# Substitutions in a nanobody against a HEAT repeat protein

The target is a HEAT repeat domain-containing protein from Oscillospiraceae.

Target sequence: MTEEIIERLEEYLGSEEFEYEAENCMEELDESGEGINAVLPLLRFLERHPMADISMTSAVVRYMEQFYGRGYENILMDSVRRRPTVHTVRMLGRLRNAAIDEGQDGEEFEDVLIDVLSSEAEDEIKDTVRELI

Starting nanobody, numbered sequentially along the chain: QVQLVESGGGLVQPGRSLRLSCAASGYTISKGVMAWYRQAPGKQRELVASIISPTSIYYADSVKGRFTISRDNGKNTVYLQMNSLKPEDTAVYYCNVRLEGYWGQGTQVTVSS

Predicted complex (target, then binder):
């Protein structure tokens, strides 16, 4: 189910049809009732493709971000600590900004982003973090 | 320039209905996660409902079964149908693009005898 959907994302990655197929995949995932349980597998997918050409408006990103305030934050932070990607650092930057907008402290998210700069992450990912902080 | 404008708030009796609208300009609502938040006096702002697509919708437990979020991509407008309103639904309701920092100015909903 979730694994089959991830296999389809892998199959289409890099094609012009990826974002259209991602829409279909995420709709099927929603209908399956996996809910937040699919967030970790989707993040693992991004971790395997840390600089893939995936839009920040992609259905993949939107699916995960719907769980903001409902457990998404910790799963995302763990993913960035585990393996930074150009997408997940941007997603984490959005969490920091949203927390501040909602009157919360964004420091925990900022700290994870800063740690990427001293990690073994690729220069492109570190450059992305520098744009965010 | 992104602008979100809420409308449809008002004073209603318990058990009645209201329909809120959020007209967006400068942002294509089908490319984001559109949401309704509410904030009652002295309370933190809370997520009420969000929509990615017609099949990917979230509701807070307190409104599930009573509220319906929808969108019209052609009008670039998001709606919140609020049925069976209760006094505890009294709040300023805000339209938002989740995680993008775009907020409307809010519309007051008051449910009172």
């Amino acid at each position: 189910m979730t694994e089959e959907i991830i296999e389809r994302l892998e199959e289409y990655l890099g094609s012009e049809e990826f974002e259209y197929e991602a829409e279909n995949c995420m709709e099927e995932l929603d209908e399956s009732g996996e809910g937040i349980n699919a967030v970790l597998p989707l993040l693992r997918f991004l971790e395997r493709h840390p600089m893939a050409d995936i839009s920040m408006t992609s259905a993949v990103v939107r699916y995960m971000e719907q769980f903001y305030g409902r457990g998404y934050e910790n799963i995302l932070m763990d993913s960035v600590r585990r393996r930074p990607t150009v997408h997940t650092v941007r997603m984490l930057g959005r969490l920091r900004n949203a927390a501040i907008d909602e009157g919360q402290d964004g420091e925990e998210f900022e700290d994870v982003l800063i740690d990427v700069l001293s990690s073994e992450a690729e220069d492109e990912i570190k450059d992305t973090v520098r744009e965010l902080i | 320039q992104v602008q979100l404008v809420e409308s449809g708030g008002g004073l209603v009796q318990p058990g009645r209905s209201l329909r809120l609208s959020c007209a967006a300009s400068g942002y294509t609502i089908s490319k984001g996660v559109m949401a309704w938040y509410r904030q009652a006096p002295g309370k933190q702002r809370e997520l009420v409902a969000s929509i990615i697509s017609p099949t990917s919708i979230y509701y807070a437990d307190s409104v599930k079964g009573r509220f319906t979020i929808s969108r019209d991509n052609g009008k670039n407008t998001v709606y919140l149908q609020m049925n069976s309103l209760k006094p505890e639904d009294t709040a300023v309701y805000y339209c938002n693009v989740r995680l993008e920092g775009y907020w409307g100015q809010g519309t007051q909903v008051t449910v009172s005898s």

All structures and binding outcomes here are computed predictions, not measurements.

## Mutant 1: S56N

Problem: The starting design is the first parent. What does S56N, in its CDR2, do?

Solution: It is predicted to leave binding about the same. Like serine, asparagine hydrogen-bonds to target Asp30 and Gln66, and its extra packing against Asp30 brings no clear gain. The parent stays.

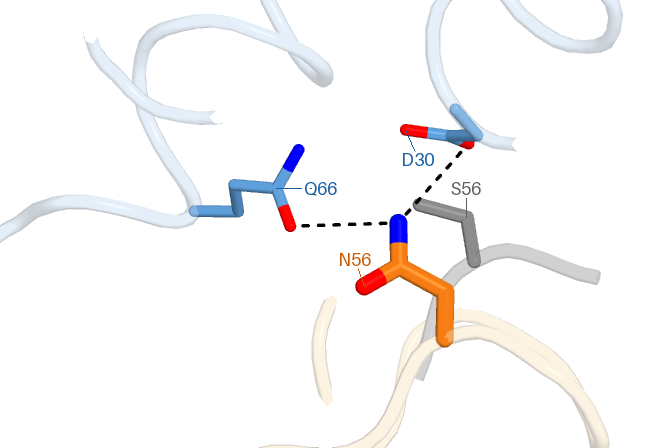
S56N near target Asp30 and Gln66, with the old side chain gray, the new one orange and target residues blue. Only one of the repeated predictions is pictured each time, with dashes for its possible hydrogen bonds; the text goes by what most predictions agree on, which may be fewer bonds.

## Mutant 2: R98G

Problem: How does the nanobody respond to R98G in CDR3?

Solution: It is predicted to bind more weakly. Binder Arg98 lies against target Tyr68 and hydrogen-bonds to its backbone. Glycine has no side chain for either job, which may be why the mutant cannot be placed reliably on the target.

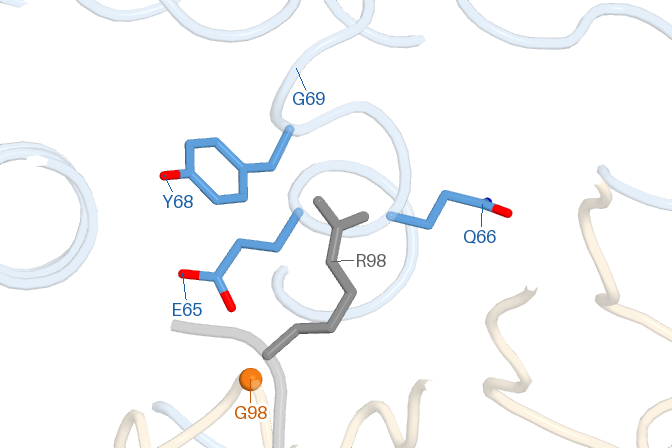
R98G overlaid on the parent's pose, with target Glu65, Gln66, Tyr68 and Gly69.

## Mutant 3: G32S/S56D

Problem: What follows from G32S/S56D, spanning CDR1 and CDR2?

Solution: The pair is predicted to weaken binding. In the parent, Gly32 grazes target Arg62, and Ser56 hydrogen-bonds to target Asp30 and Gln66. The new aspartate might repel Asp30, but the mutant's placement is uncertain and neither substitution is tested alone.

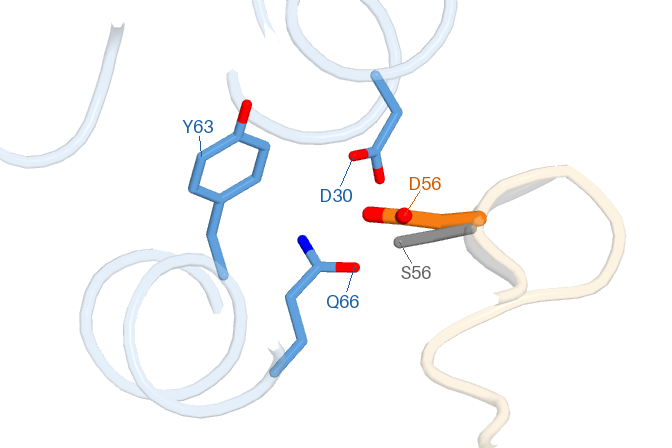
S56D overlaid on the parent's pose, with target Asp30, Tyr63 and Gln66.

## Mutant 4: G101D

Problem: G101D puts an aspartate in CDR3. What is the effect?

Solution: The mutant is expected to be a weaker binder. Binder Gly101 just reaches the target's Asp101, so an acid here plausibly brings like charges together. No dependable bound structure emerges to confirm this.

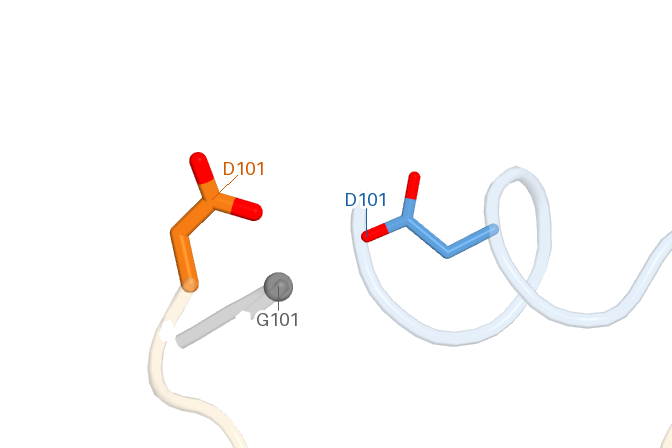
The binder's G101D beside target Asp101.

## Mutant 5: I52Y/S56N

Problem: How does I52Y/S56N, both in CDR2, compare with the parent?

Solution: It is predicted to bind far more tightly and becomes the parent. Binder Ile52 rests on target Arg62 and Gln66, whereas Tyr52 also reaches target Asp30 and Tyr63. Binder Asn56 keeps the hydrogen bond to Asp30 but not to Gln66. New hydrogen bonds join binder Ser53 to target Asp30, and the backbones of binder Lys31 and Leu99 to target Arg62 and Arg94, respectively.

Since S56N alone changes little, tyrosine probably drives the gain, its broad ring covering more of this helical surface.

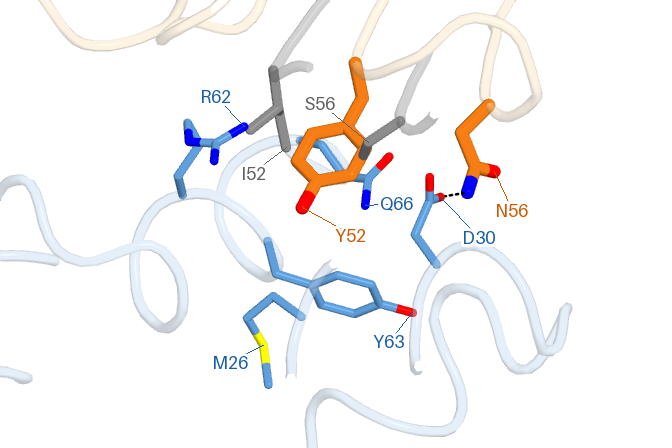
I52Y/S56N with target Met26, Asp30, Arg62, Tyr63 and Gln66.

## Mutant 6: Y52L

Problem: What happens when Y52L makes this CDR2 side chain aliphatic?

Solution: The substitution is predicted to weaken binding, so tyrosine stays. Leucine still meets target Arg62 and Gln66 but misses Asp30 and Tyr63, and binder Ser53 loses its hydrogen bond to Asp30. Like isoleucine, leucine seems to lack the ring's reach.

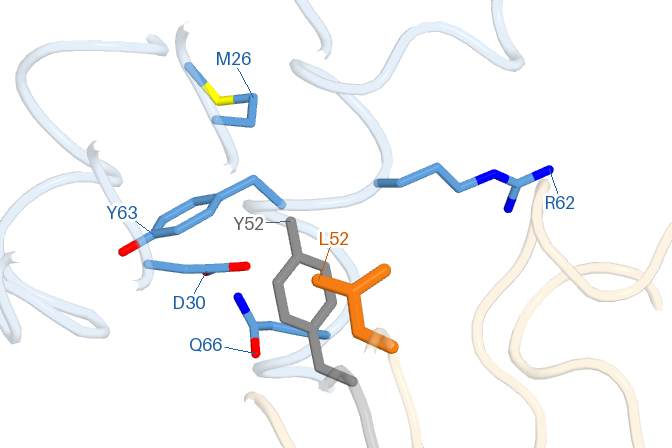
Y52L with target Met26, Asp30, Arg62, Tyr63 and Gln66.

## Mutant 7: R98M

Problem: How does the nanobody respond to R98M in CDR3?

Solution: It is expected to be a much stronger binder, and this mutant becomes the parent. Methionine gives up arginine's hydrogen bond to the backbone of target Tyr68, but packs against both Tyr68 and Gln66. The backbone bond from binder Leu99 to target Arg94 also goes. A flexible, uncharged side chain may suit this spot because it offers packing that glycine cannot, without the cost of partly burying a charge.

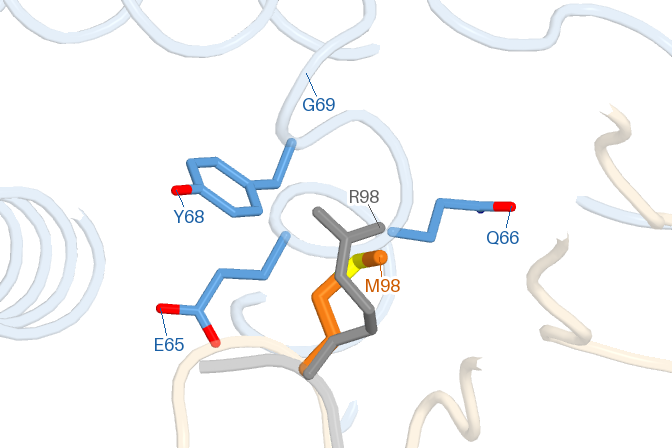
R98M with target Glu65, Gln66, Tyr68 and Gly69.

## Mutant 8: K31Y/S53Y

Problem: K31Y/S53Y places tyrosines in CDR1 and CDR2. What results?

Solution: The mutant is predicted to bind far more weakly. The backbone hydrogen bond from binder Lys31 to target Arg62 gives way to a glancing contact. Binder Tyr53 loses serine's bond to target Asp30 and finds no lasting partner.

Binder Tyr52 and Trp103 also stop packing against target Asp30 and Asp101, respectively, although binder Glu100 gains a salt bridge to target Arg94. Disruption around Asp30 is a plausible cause, but the substitutions' effects cannot be separated.

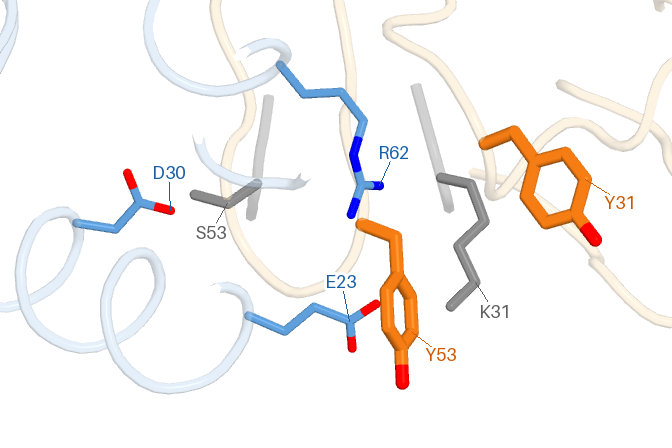
K31Y/S53Y with target Glu23, Asp30 and Arg62.

## Mutant 9: K31G/I57T

Problem: What follows from K31G/I57T, in CDR1 and CDR2?

Solution: The pair is predicted to strengthen binding, and both substitutions pass into the parent. Binder Gly31 only brushes target Arg62, to which Lys31 made a backbone hydrogen bond. Binder position 57 has no persistent target contact before or after. The contacts do not explain the gain, and neither substitution can be credited alone.

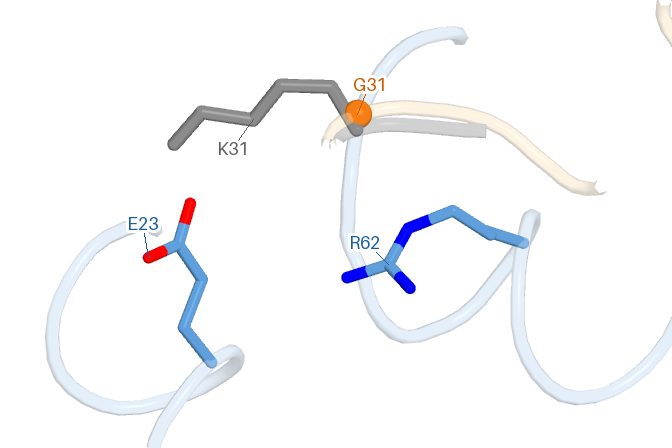
K31G with target Glu23 and Arg62.

## Mutant 10: Y52L

Problem: What does Y52L in CDR2 do in the current parent?

Solution: It is predicted to weaken binding greatly. Where tyrosine sits against target Asp30, Arg62, Tyr63 and Gln66, leucine misses Asp30 and only skims the rest. Binder Ser53 loses its bond to Asp30, while binder Leu99 and Trp103 lose packing against target Tyr72 and Asp101, respectively.

New packing of binder Asn56 on Asp30 and a salt bridge from binder Glu100 to target Arg94 do not compensate. The ring may help seat the whole interface.

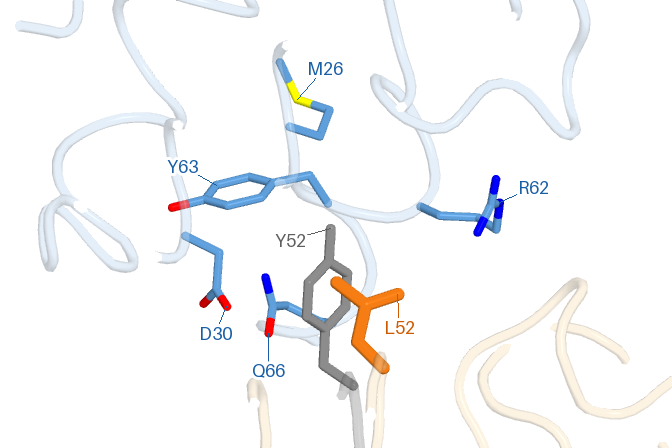
Y52L among target Met26, Asp30, Arg62, Tyr63 and Gln66.

## Mutant 11: G32Y/Y58F

Problem: How does G32Y/Y58F, in CDR1 and CDR2, fare?

Solution: This mutant is expected to be a weaker binder. Its Tyr32 packs against target Arg62, which glycine hardly reaches, and its Phe58 keeps tyrosine's contact with target Arg70.

Binder Leu99 gains a backbone hydrogen bond to target Arg94 but leaves target Tyr72. Binder Glu100 forms a salt bridge with Arg94 while nearing the like charge of target Glu65. The lost packing and repulsion may outweigh the gains, though which substitution is responsible is unknown.

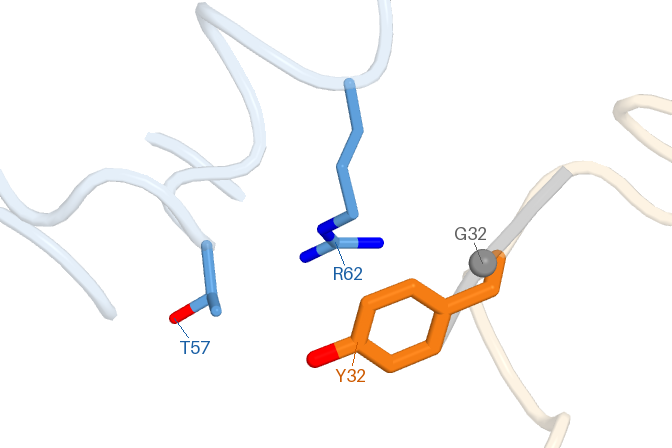
G32Y with target Thr57 and Arg62.

## Mutant 12: M98F

Problem: M98F puts an aromatic ring in CDR3. What is the effect?

Solution: The mutant is predicted to bind more weakly. Phenylalanine contacts target Gln66 and Tyr68 as methionine does, and binder Asn56 adds packing against target Asp30, so the contacts leave the loss unexplained. A rigid ring may fit less comfortably than methionine's flexible chain.

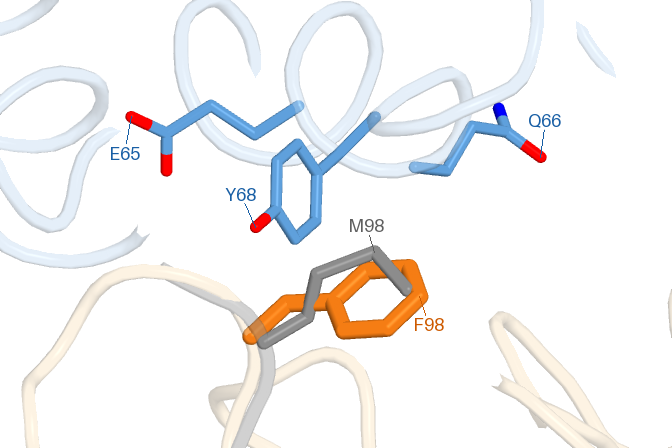
M98F with target Glu65, Gln66 and Tyr68.

## Mutant 13: S53D/E100R

Problem: What happens when S53D/E100R alters charges in CDR2 and CDR3?

Solution: A much weaker binder is expected, with no trustworthy bound arrangement. In the parent, Ser53 hydrogen-bonds to target Asp30, and Glu100 lightly touches target Arg94. The substitutions would set acid beside acid and arginine beside arginine, so either or both could cause repulsion.

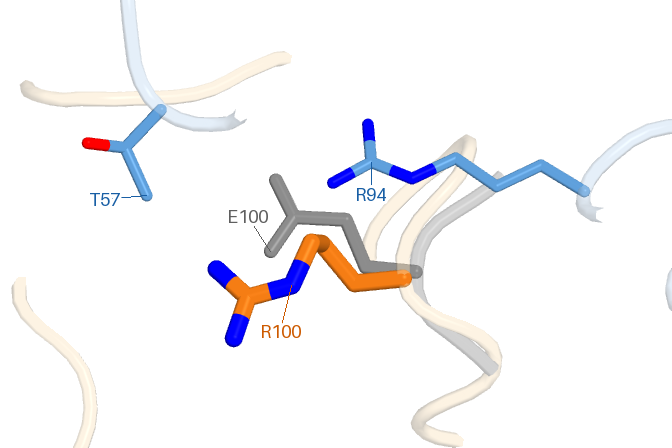
E100R overlaid on the parent's pose, with target Thr57 and Arg94.

## Mutant 14: V33P/Y58N

Problem: How does V33P/Y58N, in CDR1 and CDR2, compare with the parent?

Solution: It is predicted to bind far more weakly, and its position on the target is unresolved. The parent's Val33 rests on target Gln66, and its Tyr58 on target Arg70. Proline may distort the backbone, and asparagine lacks a ring to lay against arginine, but neither effect is isolated.

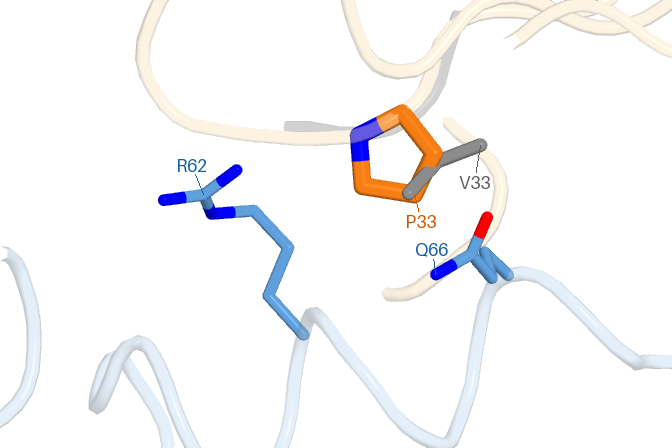
V33P overlaid on the parent's pose, with target Arg62 and Gln66.

## Mutant 15: Y52T/L99W

Problem: What does Y52T/L99W, in CDR2 and CDR3, do?

Solution: The pair is predicted to weaken binding sharply, leaving no reliable model of the complex. Threonine is probably too short to replace binder Tyr52 against target Asp30, Arg62, Tyr63 and Gln66. Binder Leu99 nestles among target Glu65, Tyr68, Tyr72, Arg94 and Leu95, where tryptophan may be too bulky. Either could account for the loss.

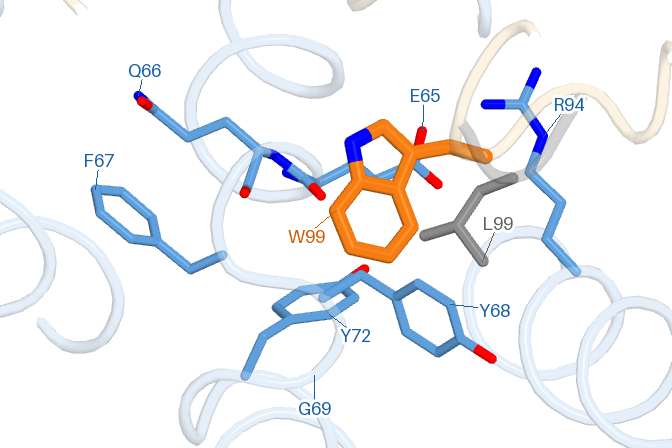
L99W overlaid on the parent's pose, with target residues including Glu65, Tyr68, Tyr72 and Arg94.

## The resulting design

The best design is mutant 9, which carries K31G/I52Y/S56N/I57T/R98M. It is predicted to bind far more tightly than the starting nanobody, and its interface is modelled with confidence.

Final sequence: QVQLVESGGGLVQPGRSLRLSCAASGYTISGGVMAWYRQAPGKQRELVASIYSPTNTYYADSVKGRFTISRDNGKNTVYLQMNSLKPEDTAVYYCNVMLEGYWGQGTQVTVSS

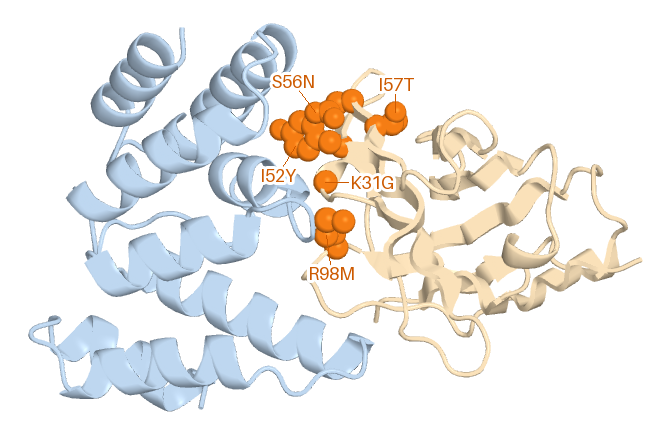
The final complex, with the target pale blue, the binder pale orange and side chains that differ from the start as orange spheres.

## What this target wants from a binder

The predictions most clearly favor tyrosine at binder position 52, spanning target Asp30, Arg62, Tyr63 and Gln66, and flexible, uncharged methionine at 98, against target Gln66 and Tyr68. They also favor keeping small, neutral hydrogen-bonding residues near target Asp30: serine at binder 53, and asparagine or serine at 56. K31G and I57T are supported only as a pair.

The favored design retains other contacts that are not tested individually. Binder Leu99 fills the site around target Tyr68, Tyr72 and Leu95, binder Val33 meets target Gln66, and binder Tyr58 lies against target Arg70. In the nanobody framework, Tyr37 and Trp103 pack against target Glu102, and Trp103 also packs against and hydrogen-bonds to target Asp101.

The predictions disfavor aliphatic residues at binder 52, glycine or phenylalanine at 98, and aspartate at 101. Paired substitutions argue more tentatively against acids facing target Asp30, bulky rings at binder 53 or 99, proline at 33, asparagine at 58 and arginine at 100. A salt bridge to target Arg94 appears in several mutants predicted to bind more weakly, so well-fitted packing looks like the better guide.